# Mutations in a nanobody against bacterial ribosomal protein uL18

Target, large ribosomal subunit protein uL18: MSRIKGTVDRPRMSVHRSNRQLYVQIIDDYSGKVITGASTLSEEMKKIDASTPQERARELGKLIASKASERKITKVAFDRKKFKYHGNLKALAEGAREGGLEF

Starting nanobody (VHH): QVQLVESGGGSVQAGGSLRLSCAASGSRSIILMMGWFRQAPGKEREGVAALQTGSGTTYYANSVKGRFTVSLDNAKNTVYLQMNSLKPEDTALYYCAAATRFRGKFEDPEFYDYWGQGTQVTVSA

The two are predicted to dock like this:
């Protein structure tokens, strides 16, 4: 199965779900290097006052966008894998766009 | 809620310098931009400078370019405005602001979610 590939100028933003957590990574597929990442368990997320899982996912989206901008990354290829674009995944994507990522 | 506390205001003669500080605490949302606004008597509040917290990208109003510098100390969770070559026209109440959503327009006060109470800067001729 073909997977979304990033480029040097648009690395891949890959999302992974576990039971109660979301993980997001920005990956340079050409070097195989994970450039940065965050999750709902990240230290920055401990102070977030989010009343719903979608609000928390949205804040995670803002966090990964902020981490990407530290590396001067503004454009990504969003890899939602097999997950449908709604609920927490949609909220994460909305947060990432609010934080300045283009995709 | 994010709480913003400004300090460093005061009176100086034209040509002098001041450094304003804005300490942020109590964050309940990811802060994406920190900005400085000012309001002179009889005028509308205007954006002065801003900093995108992730990238460190800075923005300046044309009236302060080359004279003012905004910076961030992540360890102290504090943003600064270094004001050099001050002019009487810089006299104003200076506000710190924080945005939890990036909209790309640092000068628009409607896009900032949290505001400090302001610190007075007075520049005499």
């Amino acid at each position: 199965m073909s997977r979304i590939k990033g480029t040097v100028d648009r690395p891949r933003m890959s999302v992974h779900r576990s039971n109660r957590q979301l993980y997001v990574q920005i990956i340079d597929d050409y070097s195989g290097k994970v450039i940065t990442g965050a999750s709902t368990l990240s230290e920055e997320m401990k102070k977030i006052d989010a009343s719903t899982p979608q609000e928390r996912a949205r804040e995670l989206g803002k966090l990964i966008a902020s981490k990407a901008s530290e590396r001067k990354i503004t454009k990504v290829a969003f890899d939602r894998k097999k997950f449908k674009y709604h609920g927490n995944l949609k909220a994460l994507a909305e947060g990432a766009r609010e934080g300045g990522l283009e995709f | 809620q994010v709480q913003l506390v400004e300090s460093g205001g005061g009176s100086v003669q034209a040509g002098g310098s001041l450094r304003l500080s804005c300490a942020a605490s109590g964050s309940r949302s990811i802060i994406l931009m920190m900005g400085w606004f000012r309001q002179a008597p009889g005028k509308e509040r205007e954006g002065v400078a801003a900093l995108q917290t992730g990238s460190g990208t800075t923005y300046y109003a044309n009236s302060v370019k080359g004279r003012f510098t905004v910076s961030l100390d992540n360890a102290k969770n504090t943003v600064y405005l270094q004001m050099n070559s001050l002019k009487p026209e810089d006299t104003a109440l200076y506000y710190c602001a924080a945005a939890t959503r990036f909209r790309g327009k640092f000068e628009d006060p409607e896009f900032y979610d949290y505001w400090g109470q302001g610190t007075q800067v007075t520049v005499s001729a």

The site comprised helical target residues, including Glu59, Lys62, Leu63, Ser69, Glu98 and Gly99, and the loop residues Ile48, Asp49 and Lys72. The starting nanobody reached it through Arg28, Ile30 and Leu32 in CDR1, Ser55 in CDR2, and Thr100, Arg101 and Phe102 in CDR3.

All structures, and the binding outcomes drawn from them, were computed rather than measured. Numbering is sequential along each chain, not by an antibody scheme, and every mutation was in the nanobody.

## I30V/R101G

Modelled in complex with the target, I30V/R101G appeared to be a far weaker binder than the starting design. Ile30 had rested against target Ile48, Lys62 and Leu63, and Arg101 against target Glu98. Both mutations removed side-chain surface, so either may have cost packing. No reliable pose emerged, and the starting design remained the running best.

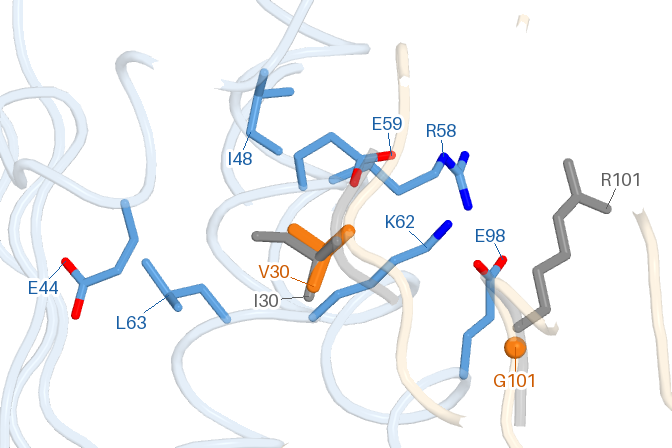
I30V/R101G near target Ile48, Lys62, Leu63 and Glu98, with old side chains in gray, new ones in orange and target residues in blue. Here and below, any dashes link polar atoms that lie close in one sampled model; the discussion ignores those that don't recur across predictions.

## S29I/I30D

After S29I/I30D, the nanobody was predicted to hold the target far more loosely, with no dependable pose. Ser29 had only grazed target Ile48 and Glu59. The likelier cause was Asp30, which would put a negative charge beside the target's hydrophobic Ile48 and Leu63, though it was not tested alone.

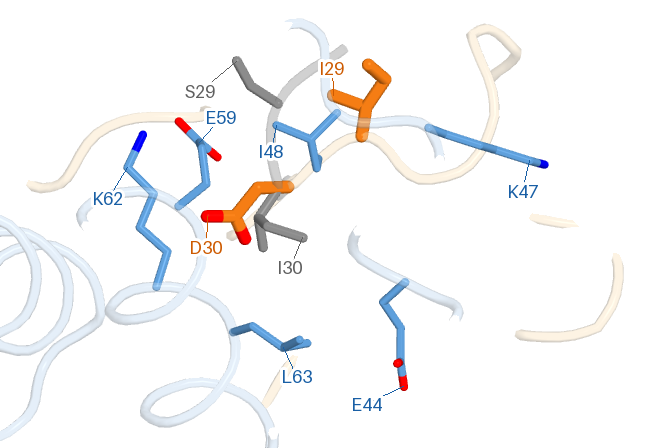
S29I/I30D laid onto the earlier pose, near target Ile48, Glu59 and Leu63.

## R28Y/L32Q

Set against the running best, R28Y/L32Q showed far inferior computed binding and could not be placed reliably. Arg28 had formed a salt bridge and a backbone hydrogen bond with target Asp49, while Leu32 lay against target Lys62 and Gly99. Tyrosine lacks the charge for that bridge, and glutamine is more polar than leucine, so both could have contributed.

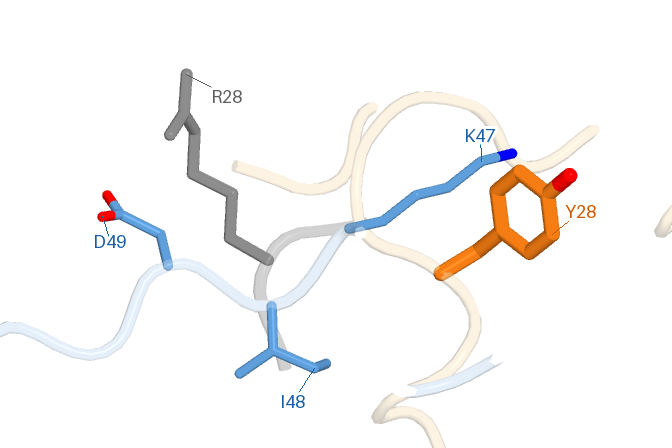
R28Y laid onto the earlier pose, near target Lys47, Ile48 and Asp49.

## T100G/F102L

T100G/F102L won on predicted affinity and became the running best. The nanobody's Gly100 kept the backbone hydrogen bond to target Lys62. Leu102, like phenylalanine, bonded backbone to backbone with target Glu98 and touched target Gly99. Backbone bonds can survive a change of side chain, but these unchanged contacts did not explain the gain.

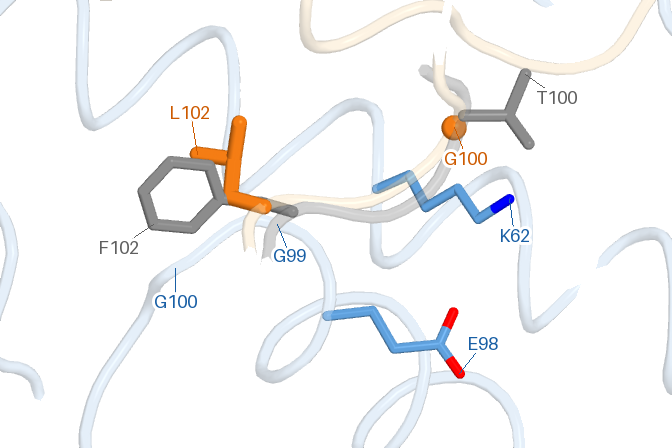
T100G/F102L beside target Lys62, Glu98 and Gly99.

## L32S/G54Y

L32S/G54Y was strongly unfavorable for modelled binding and left the pose uncertain. Serine was probably too small to replace Leu32 against target Lys62 and Gly99. Gly54 had skimmed target Ser66, Ser69 and Glu70, where a tyrosine ring may not have fitted.

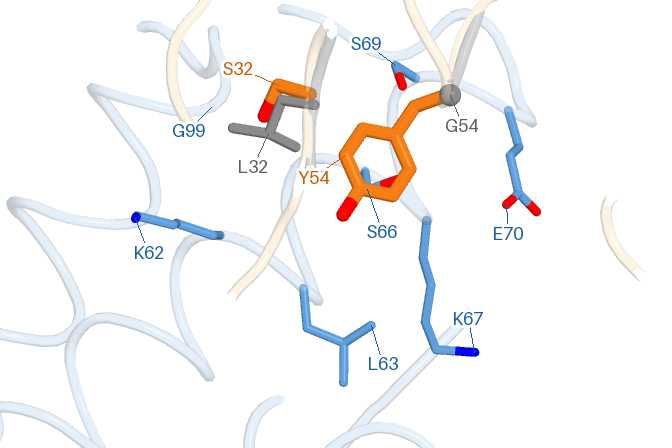
L32S/G54Y laid onto the earlier pose, near target Lys62, Ser66, Ser69 and Gly99.

## S27R/S29V/Q52R

Introducing S27R/S29V/Q52R gave tighter predicted binding, and all three mutations were carried forward. Ser27 had only brushed the target, whereas the long, positive Arg27 reached target Glu55 in a salt bridge. Val29 turned a glancing contact into packing against target Glu59. Arg52 lightly touched target Ser69 and Gly99, where glutamine had made no lasting contact. Together these plausibly outweighed the loss of Ser55's backbone hydrogen bond to target Lys72.

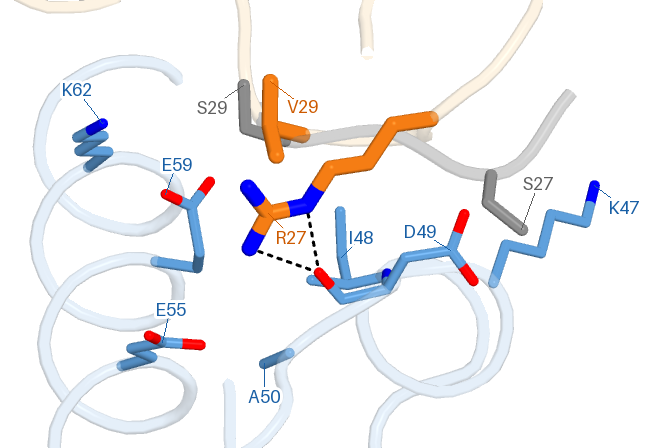
S27R/S29V beside target Asp49, Glu55 and Glu59.

## V29N/G54K

In its modelled complex, V29N/G54K seemed a much weaker binder than the running best, and its placement was unreliable. Polar asparagine replaced the valine lying against target Glu59, and lysine added a long chain where Gly54 approached target Ser66, Ser69 and Glu70. Lost packing, crowding or both could have been responsible.

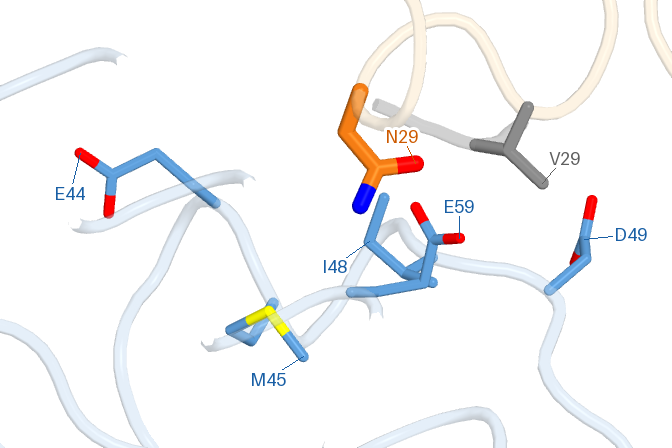
V29N laid onto the earlier pose, near target Ile48 and Glu59.

## G100T/F111Q

With G100T/F111Q, the nanobody was expected to grip the target more tightly, and this variant became the running best. Restoring Thr100 preserved the backbone bond to target Lys62, and neither Phe111 nor Gln111 touched the target consistently. Elsewhere, Arg28 gained packing against target Asp49. The benefit may have been indirect, since contacts at the mutated positions did not account for it.

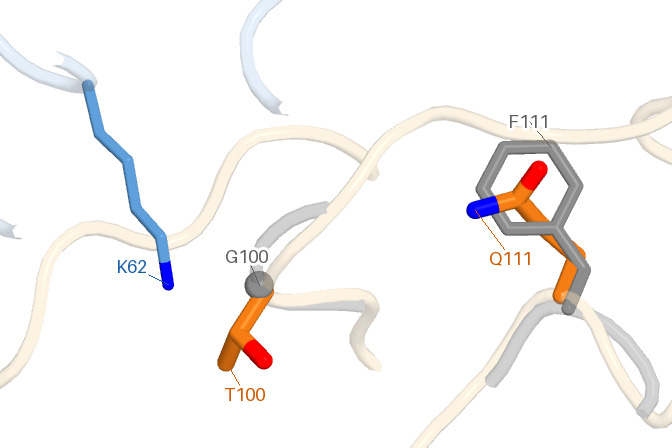
G100T/F111Q shown with target Lys62.

## R27Y/V29P/I30D

Compared with the running best, R27Y/V29P/I30D was far inferior in predicted binding and had no trustworthy pose. Arg27 had bridged to target Glu55 and, by this stage, also hydrogen-bonded to the backbone of target Asp49. Tyrosine removed its charge, proline constrained the CDR1 backbone, and aspartate again replaced the hydrophobic Ile30. Their effects could not be separated.

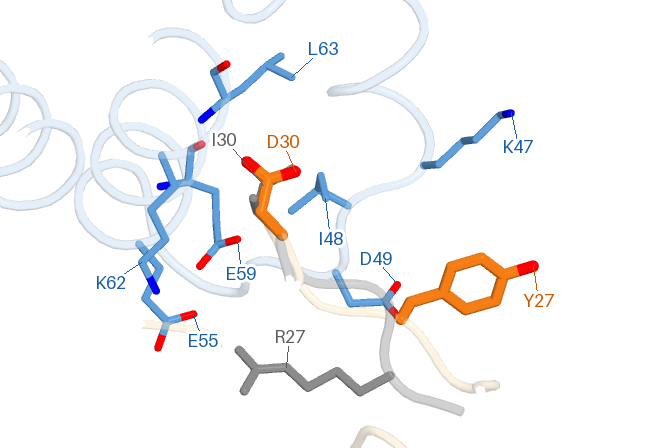
R27Y/I30D laid onto the earlier pose, near target Ile48, Asp49, Glu55 and Leu63.

## L102Y/E110S

L102Y/E110S roughly tied with the running best on computed affinity and was not kept. Tyr102 reproduced leucine's backbone bond to target Glu98 and its contact with target Gly99, suggesting some freedom in this side chain. Neither Glu110 nor Ser110 made lasting contact with the target.

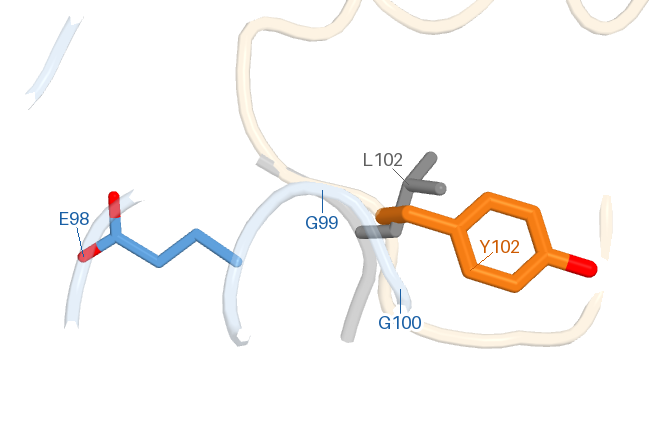
L102Y beside target Glu98, Gly99 and Gly100.

## T100Y/R101N

T100Y/R101N was predicted to be highly unfavorable for binding. Yet Tyr100 kept the backbone bond to target Lys62, packed against that residue and added a hydrogen bond to target Glu59, while Asn101 still touched target Glu98. The contacts did not explain the loss, although removing Arg101's positive charge near a glutamate may have mattered.

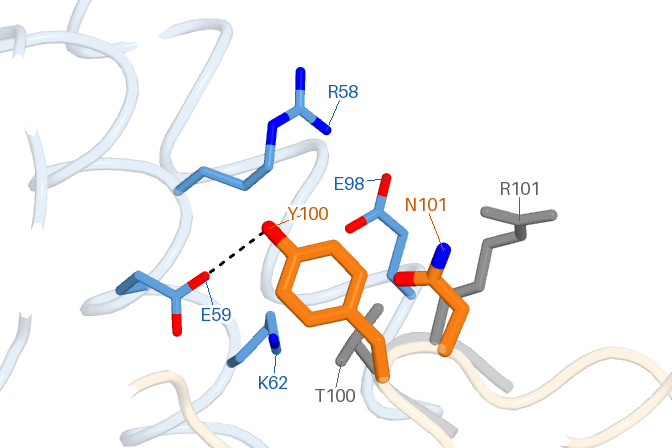
T100Y/R101N beside target Glu59, Lys62 and Glu98.

## R27S/L102Y

Introducing R27S/L102Y led to much looser modelled binding. Ser27 lost arginine's hold on target Asp49 and Glu55 and merely brushed target Lys47. The pose shifted, and Arg28 lost its packing against target Lys47 and its backbone bonds to target Asp49. Tyr102 kept leucine's contacts and also touched target Gly100. Because L102Y had been tolerated alongside E110S, R27S was the likelier cause.

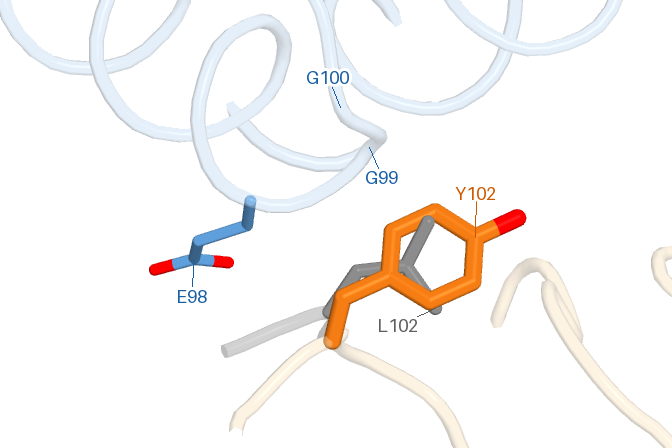
L102Y shown with target Glu98, Gly99 and Gly100.

## R27T/L32I/G54L

When modelled with the target, R27T/L32I/G54L looked a far weaker binder, without a well-defined pose. Threonine could not supply Arg27's salt bridge to target Glu55. Isoleucine branches differently from Leu32 and may have fitted less well against target Lys62 and Gly99, while Leu54 may have crowded the target helix around Ser66.

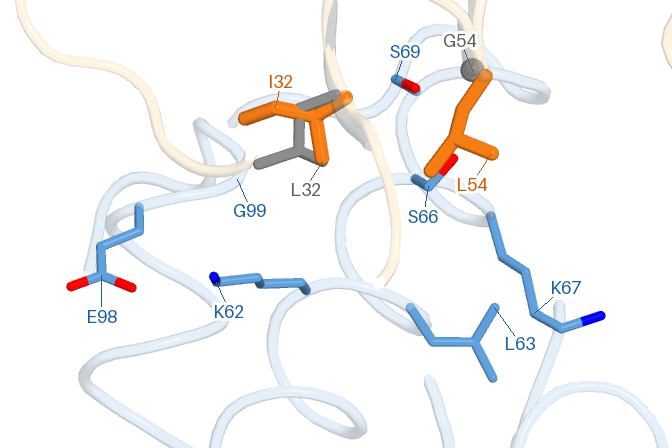
L32I/G54L laid onto the earlier pose, near target Lys62, Ser66, Ser69 and Gly99.

## I30H/S55H

After I30H/S55H, the predicted hold on the target was much looser and the pose doubtful. Ile30 had nestled among target Ile48, Glu59, Lys62 and Leu63, and Ser55 had sat against target Ser69 with a backbone hydrogen bond. A rigid, polar histidine ring may have been a poor fit in either place.

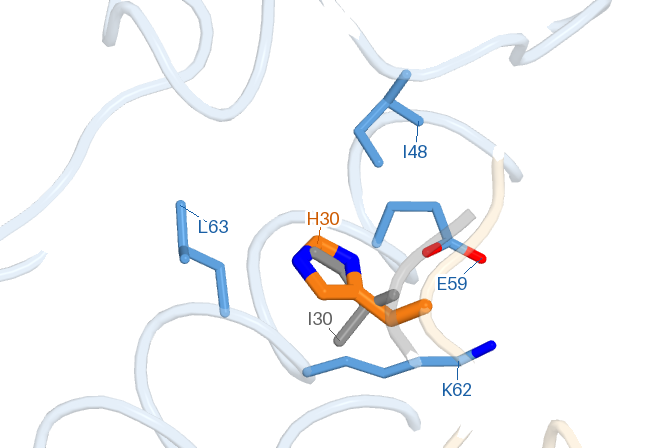
I30H beside target Ile48, Glu59, Lys62 and Leu63.

## R27N/V29Y

Set beside the running best, R27N/V29Y had far inferior computed binding, and no convincing complex emerged. Asparagine lacked the reach and charge of Arg27 for pairing with target Glu55. Tyrosine may have been too bulky where Val29 had met target Glu59.

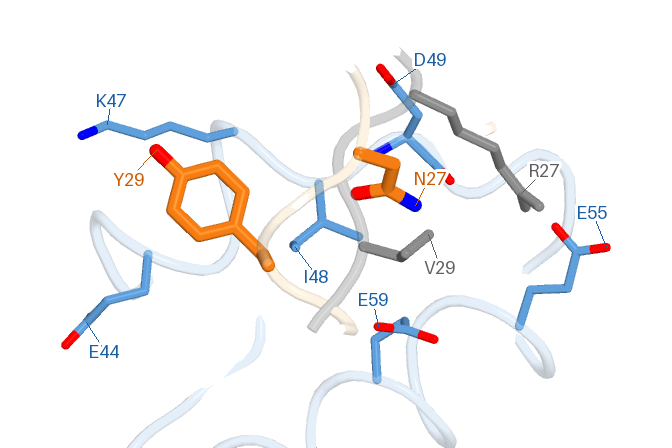
R27N/V29Y laid onto the earlier pose, near target Asp49, Glu55 and Glu59.

## I30M/L32S/R101I

I30M/L32S/R101I lost heavily on predicted affinity and gave no reliable pose. It altered three packing residues at once: Ile30 by target Ile48 and Leu63, Leu32 by target Lys62 and Gly99, and Arg101 by target Glu98. Methionine is hydrophobic, but the accompanying mutations left open whether it could stand in for Ile30.

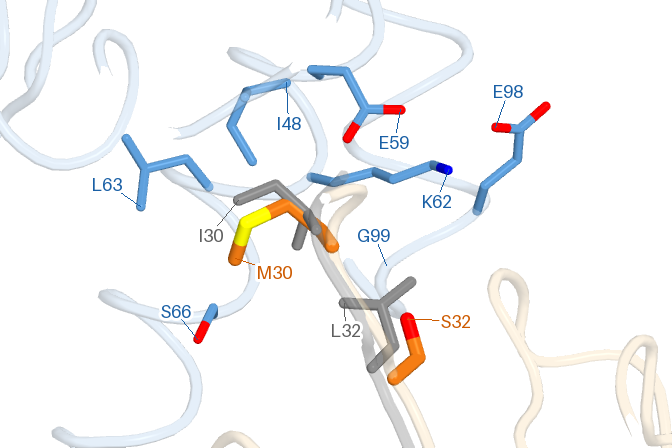
I30M/L32S beside target Ile48, Lys62, Leu63 and Gly99.

## G26R/G54N

G26R/G54N was strongly unfavorable for computed binding. Arg26, like glycine, only grazed target Asp49, and Asn54 gained a hydrogen bond to target Ser66. However, Arg27 lost its bond to the backbone of target Asp49 and its salt bridge to target Glu55, and Arg28 no longer rested on target Lys47. Replacing either glycine may have changed how the loops sat.

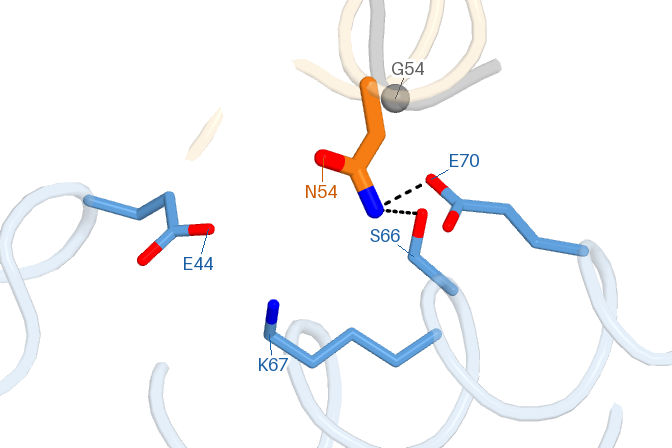
G54N near target Ser66, Lys67 and Glu70, with the old nanobody laid onto the new pose.

## S27R/S29V/Q52R/F102L/F111Q

The overall best design: QVQLVESGGGSVQAGGSLRLSCAASGRRVIILMMGWFRQAPGKEREGVAALRTGSGTTYYANSVKGRFTVSLDNAKNTVYLQMNSLKPEDTALYYCAAATRLRGKFEDPEQYDYWGQGTQVTVSA

This was the G100T/F111Q variant, which carried five net mutations because position 100 had returned to threonine. It was predicted to bind far better than the starting design. In its confidently modelled interface, Arg28 also hydrogen-bonded to the backbone of target Lys47, and Arg52 to that of target Gly99.

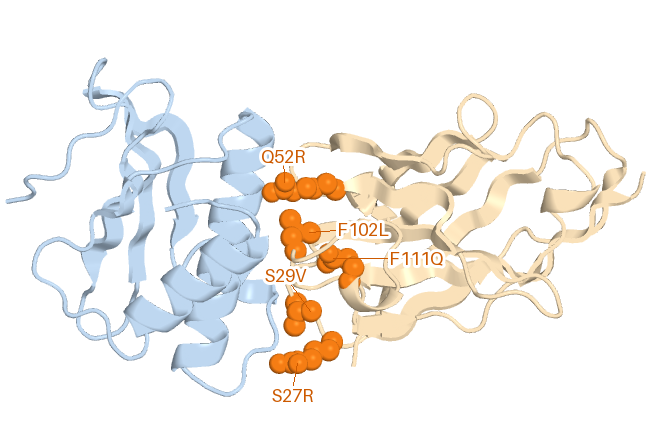
The whole final complex, with the target in pale blue, the nanobody in pale orange and side chains that differ from the start as orange spheres.

## What this target wants from a binder

The predictions favored a CDR1 that combined positive charge with aliphatic packing. Arg27 and Arg28 paired with target Glu55 and Asp49, while Val29, Ile30 and Leu32 covered the target surface around Ile48, Glu59, Lys62, Leu63 and Gly99. In CDR2, the favored design kept the small Gly54 and Ser55 near target Ser69, with Arg52 reaching target Gly99. In CDR3, positions 100 and 102 bonded through their backbones, accepting threonine or glycine at 100 and leucine or tyrosine at 102, while Arg101 lay against target Glu98.

The predictions argued against removing the arginines at 27, 28 or 101, putting polar residues in place of Val29, Ile30 or Leu32, and adding bulk at 54 or 100. An extra hydrogen bond did not guarantee better modelled binding. Every variant combined mutations, so these preferences at single positions remain inferences.